# Side-chain recognition between a minibinder and a UPF0033 domain

The starting design was an 80-residue minibinder whose fourth and fifth helices lay against a helical face of the UPF0033 domain-containing protein from Alkalibaculum sporogenes.

Target sequence: MYKMANIKTLNLYDERCTPILTKTIKELSYMNTNDVLVLNTDNHCALKKVRNLCEERGYHVEIEKLGINDMRYTIRV

Starting design: SEEEEEFEYLSPKVIAKIKEFLEKEHPELLKVFEKFIEKKKKGEKKISEEEEDKLLRIMRRLFEKGLEDLAEALNKMINS

On binder helix 4, L56, M59 and F63 covered a patch around target I25, while charged neighbours paired with target K49, E56 and R57. Helix 5 added hydrogen bonds to target T22 and a salt bridge to target K26.

All structures and outcomes described here were computed, not measured. Each design was made from, and compared with, the best one so far, called the reference.

## 1. L56V/R57N/M59L/E68W

Variant L56V/R57N/M59L/E68W was predicted to be a severely compromised binder, with no reliable placement on the target. In the reference, L56 and M59 flanked target I25, binder R57 paired with target E56, and E68 grazed target Y30. Lost packing, lost charge or added bulk could each have contributed. The starting design remained the reference.

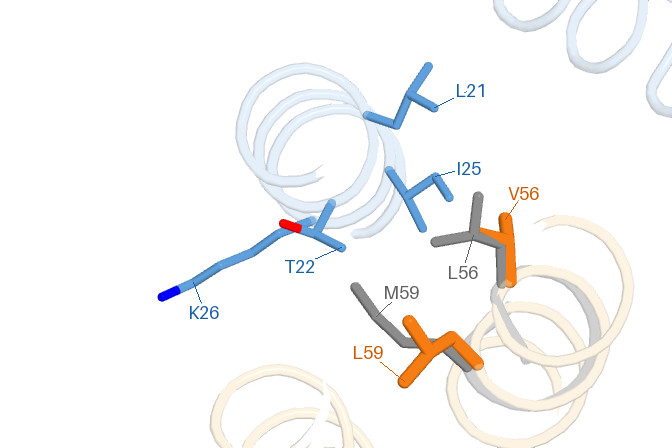
L56V and M59L overlaid on the reference pose, with old side chains gray, new ones orange, and target L21, T22, I25 and K26 blue. The close-ups each come from a single predicted structure, whose polar contacts are dashed; the text goes by what most predictions agree on, which may be fewer bonds.

## 2. M59L

In silico, the M59L variant's affinity improved over the reference. Leucine lay against target T22 and I25, as methionine had; being less flexible, it may have filled the site at a lower entropic cost. Elsewhere, binder R60 gained contact with target R57, and binder E49 lost its salt bridge to target K49. This design became the reference.

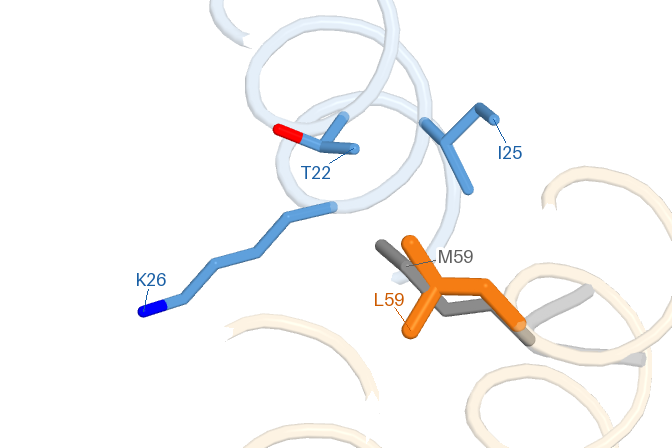
M59L beside target T22, I25 and K26.

## 3. E49Q

With the reference as the baseline, E49Q sharply lowered predicted affinity and was dropped. Binder E49, on helix 4, had rested against target K49, whereas the variant had no dependable bound structure. Neutralizing the acid may have weakened attraction to the lysine, although the reference showed no salt bridge between them.

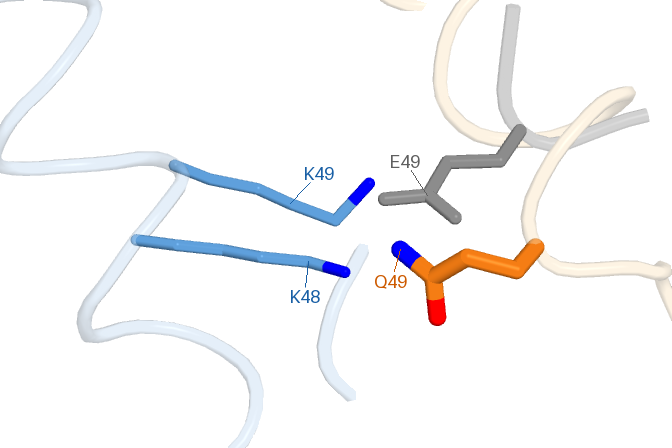
E49Q near target K48 and K49.

## 4. E52Q

Variant E52Q behaved in the calculations as a much poorer binder and was set aside. On helix 4, E52 had hydrogen-bonded to target T18 and, in this reference, formed a salt bridge with target K49. Glutamine preserves the shape without the charge, so lost ion pairing may explain why no convincing complex emerged.

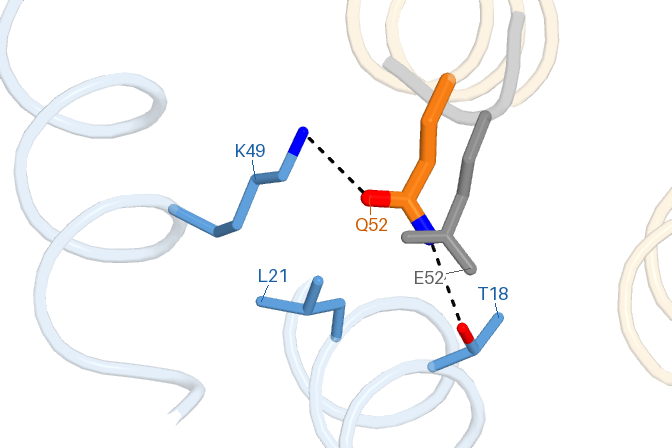
E52Q with target T18, L21 and K49.

## 5. E49F/D53Y/L59V/R60H

The computed affinity of E49F/D53Y/L59V/R60H fell far below that of the reference, and its position on the target was uncertain. These helix 4 mutations replaced two acids beside target K49 with aromatics, shortened the side chain against target T22 and I25, and removed an arginine paired with target E56. Their effects could not be separated, and none was kept.

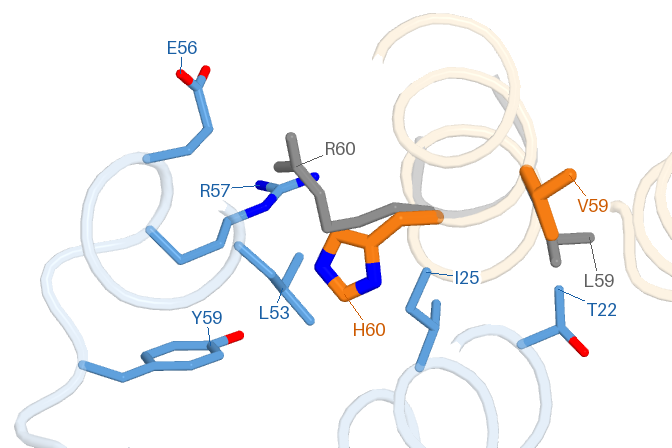
R60H and L59V among target T22, I25, L53, E56 and R57.

## 6. E64P

Relative to the reference, E64P greatly reduced expected affinity and was discarded. Binder E64 had leaned on target R57 and formed a salt bridge with it. Proline cannot make that pair and lacks the backbone NH that a helix uses, so it may also have distorted helix 4. No trustworthy binding mode was found.

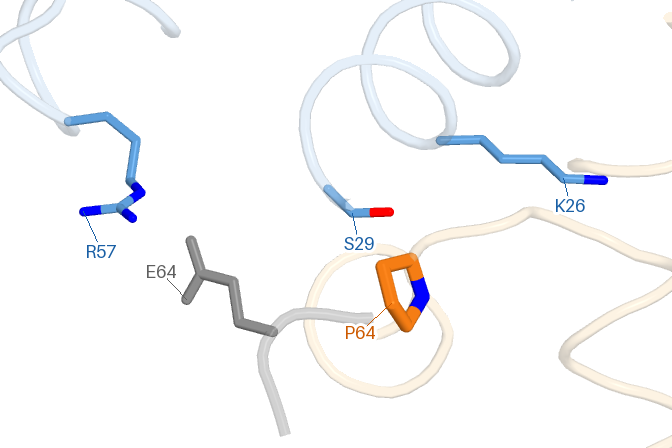
E64P overlaid on the reference pose, with target K26, S29 and R57.

## 7. E68D

Variant E68D was modelled as a far weaker binder, leaving the reference unchanged. From helix 5, E68 had hydrogen-bonded to target Y30. Aspartate has the same charge with less reach and a lower helix propensity, either of which might have mattered, but the variant could not be placed well enough to tell.

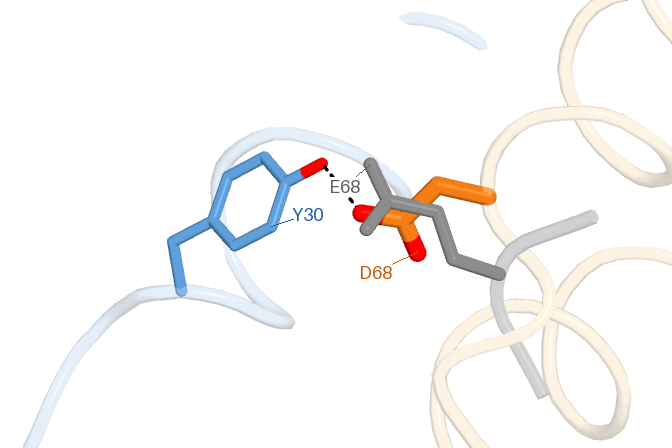
E68D next to target Y30.

## 8. E68V

In silico, the E68V variant's affinity was on par with the reference, which was retained. Valine only brushed target Y30 and gave up the glutamate's hydrogen bond. That bond therefore appeared dispensable, and its loss alone could not account for E68D. The contacts did not explain why valine was tolerated when aspartate was not.

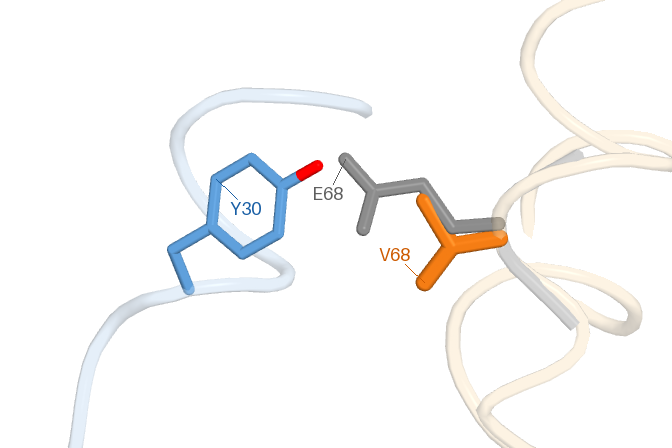
E68V next to target Y30.

## 9. F63E

Against the reference, F63E lowered predicted affinity steeply and was not adopted. The phenyl ring on helix 4 had lain across target K26 and S29; with glutamate, the binder found no well-defined seat. An acid might seem suited to a nearby lysine, but this site probably depended more on a broad packing surface.

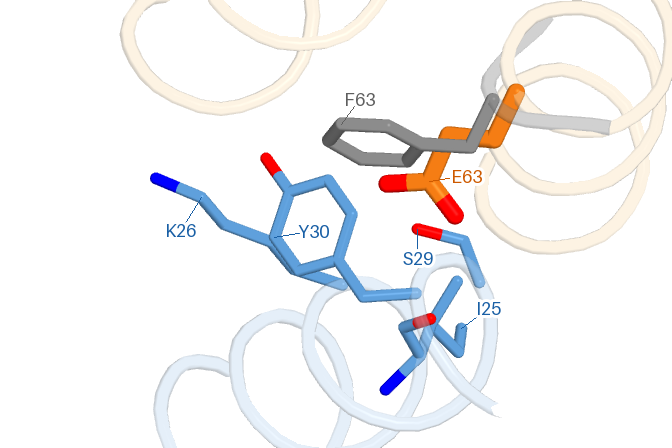
F63E overlaid on the reference pose, facing target I25, K26, S29 and Y30.

## 10. N79Q

Variant N79Q was predicted to be a weaker binder, so N79 stayed on helix 5. Glutamine preserved both the contact with target P19 and the hydrogen bond to target T22. However, binder L59 lost contact with target I25 as binder N75 settled against T22, suggesting that the longer side chain shifted the fit.

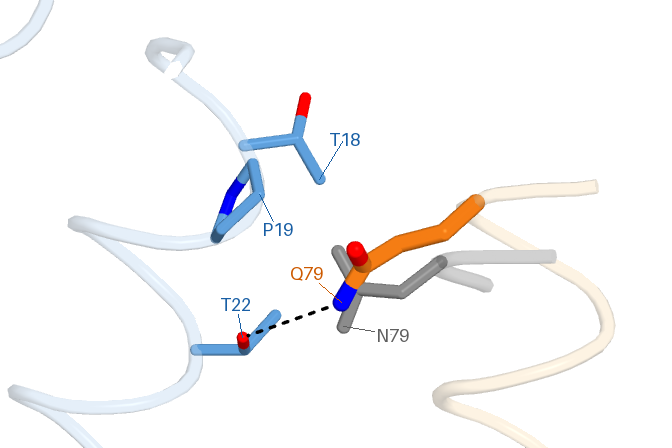
N79Q beside target T18, P19 and T22.

## 11. E52F

The modelled affinity of E52F declined relative to the reference, and the mutation was left behind. Phenylalanine touched target T18, L21 and K49 but forfeited the glutamate's hydrogen bond and salt bridge. Binder E49 regained its pairing with K49, while binder E64 lost packing against target R57. The added nonpolar contact apparently did not repay these losses.

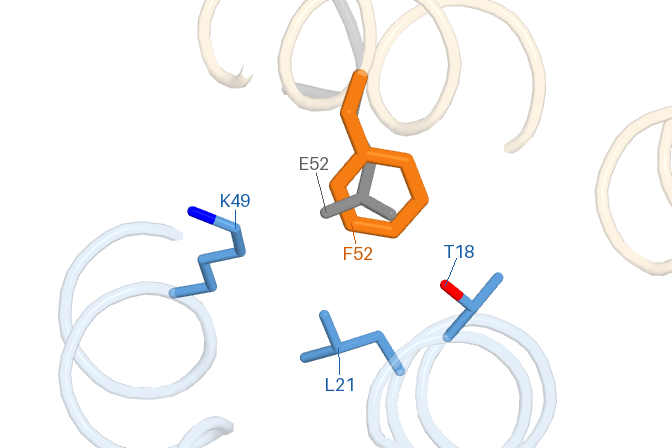
E52F among target T18, L21 and K49.

## 12. N75L

With the reference as the baseline, N75L cut computed affinity heavily and was rejected. Binder N75, on helix 5, had hydrogen-bonded to target T22, and the variant yielded no credible complex. Leucine is similar in size but nonpolar, so it may have covered the threonine hydroxyl without offering it a partner.

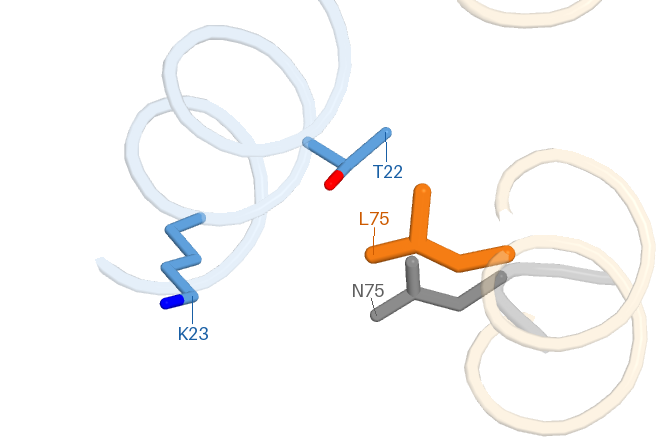
N75L overlaid on the reference pose, near target T22 and K23.

## 13. N79S

Variant N79S behaved in silico as a badly compromised binder and went no further. Asparagine had reached both target P19 and T22. Serine can also form hydrogen bonds but may have been too short here, although the bound arrangement was too uncertain to confirm this.

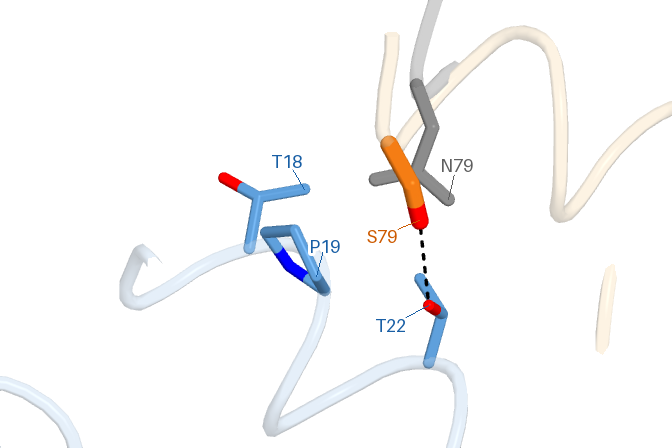
N79S with target T18, P19 and T22.

## 14. N79H

The predicted affinity of N79H dropped far below the reference, so asparagine again stayed. No reliable structure showed whether histidine could meet target P19 and T22. With longer, shorter and ring-shaped polar replacements all disfavored, the site seemed to require the particular geometry of asparagine.

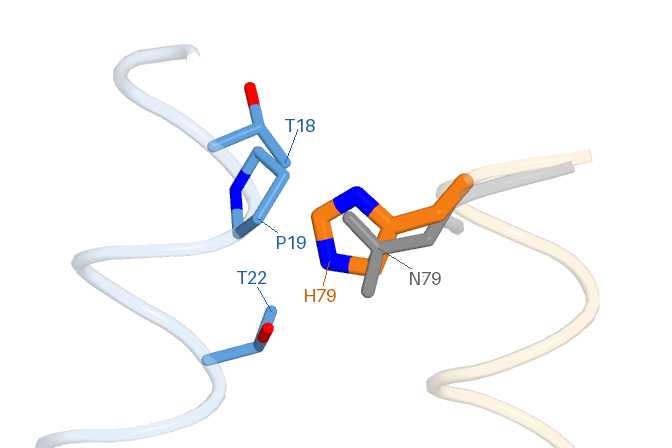
N79H overlaid on the reference pose, beside target T18, P19 and T22.

## 15. F63Y

Compared with the reference, F63Y raised predicted affinity greatly. Tyrosine rested on target K26 and S29 just as phenylalanine had, so the contacts did not explain the gain. Its hydroxyl may have suited these polar surroundings while the ring preserved packing. The design carrying M59L/F63Y became the reference.

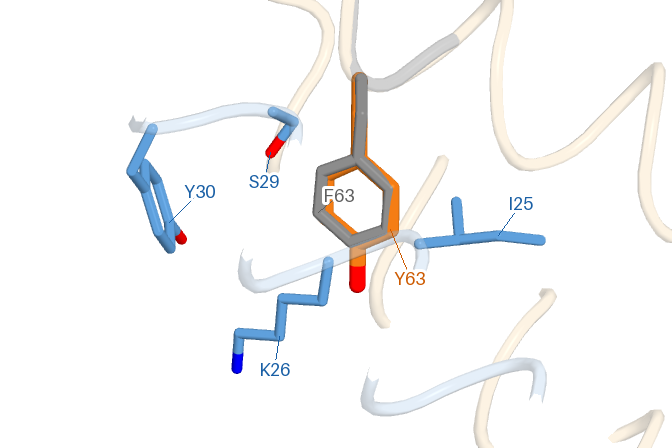
F63Y facing target I25, K26, S29 and Y30.

## 16. E52N

Variant E52N was computed to be a poorer binder and did not replace the reference. Asparagine kept the hydrogen bond to target T18 but lost the packing against it and the salt bridge to target K49. As with E52Q and E52F, removing the charge probably carried a cost.

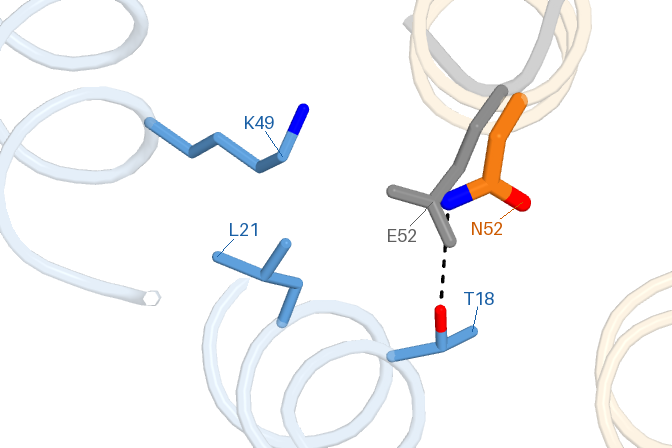
E52N near target T18, L21 and K49.

## 17. E52N/R60M/E72D/I78L

In silico, the affinity of E52N/R60M/E72D/I78L improved over the reference, and all four mutations were kept. On helix 4, M60 lay against target I25, E56 and R57. It gave up the arginine's salt bridge to E56 and contact with target L53, but also removed a positive charge close to target R57. Binder N52 again kept only its hydrogen bond to target T18.

On helix 5, D72 preserved the salt bridge to target K26 without the packing, L78 remained at the fringe of target T18 and T22, and N75 gained packing against T22. Since E52N alone had been unfavorable, the other mutations presumably offset or altered its effect. Relief of repulsion at position 60 was plausible, but no design isolated it.

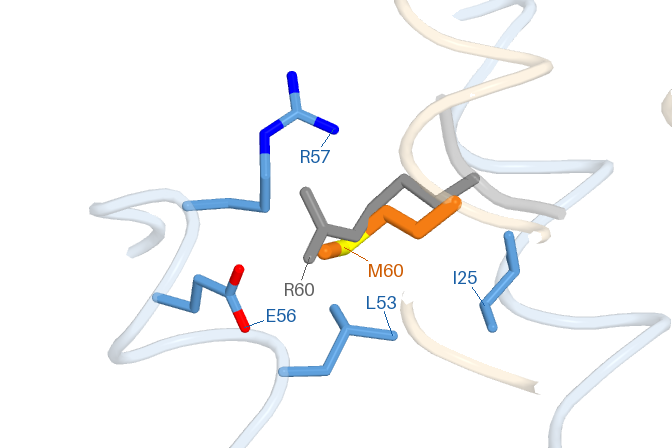
R60M among target I25, L53, E56 and R57.

## The final design and what the target favors

The best design was the last, carrying E52N/M59L/R60M/F63Y/E72D/I78L. It was predicted to bind far better than the starting design, through a well-defined interface.

Final design: SEEEEEFEYLSPKVIAKIKEFLEKEHPELLKVFEKFIEKKKKGEKKISEEENDKLLRILMRLYEKGLEDLADALNKMLNS

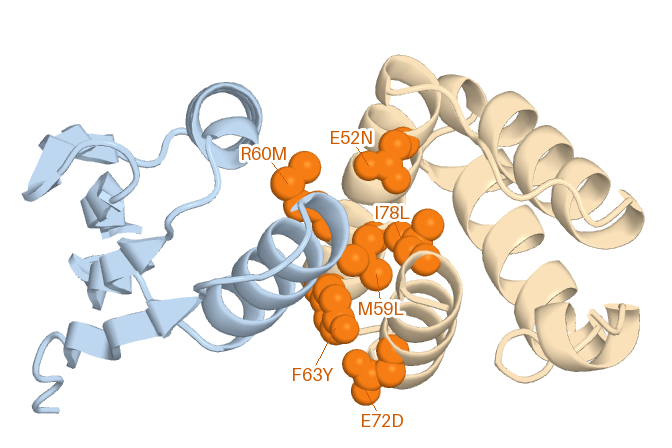
The final complex, with the target pale blue, the binder pale orange and side chains that differ from the start as orange spheres.

The predictions favor a nonpolar centre on binder helix 4: L56 and L59 around target I25, and an aromatic ring at 63, preferably tyrosine, across target K26 and S29. Methionine at 60 fits this centre too, though its support comes only from a combined change.

Around the centre, they favor closely fitted polar groups. Binder N75 and N79 hydrogen-bond to target T22, acids at 49 and 53 face target K49, an acid at 72 meets target K26, and arginines at 57 and 61 pair with target E56. Binder E64 lies against target R57. At binder position 52, glutamate was preferred in every single substitution, although asparagine served in the final combination. Position 68 accepted glutamate or valine.

The predictions disfavor an acid at binder position 63, proline at 64, aspartate at 68, leucine at 75, resizing N79, and neutralizing E49 or E52 alone. Chemical similarity was a poor guide: small changes produced both a large predicted gain and several large predicted losses.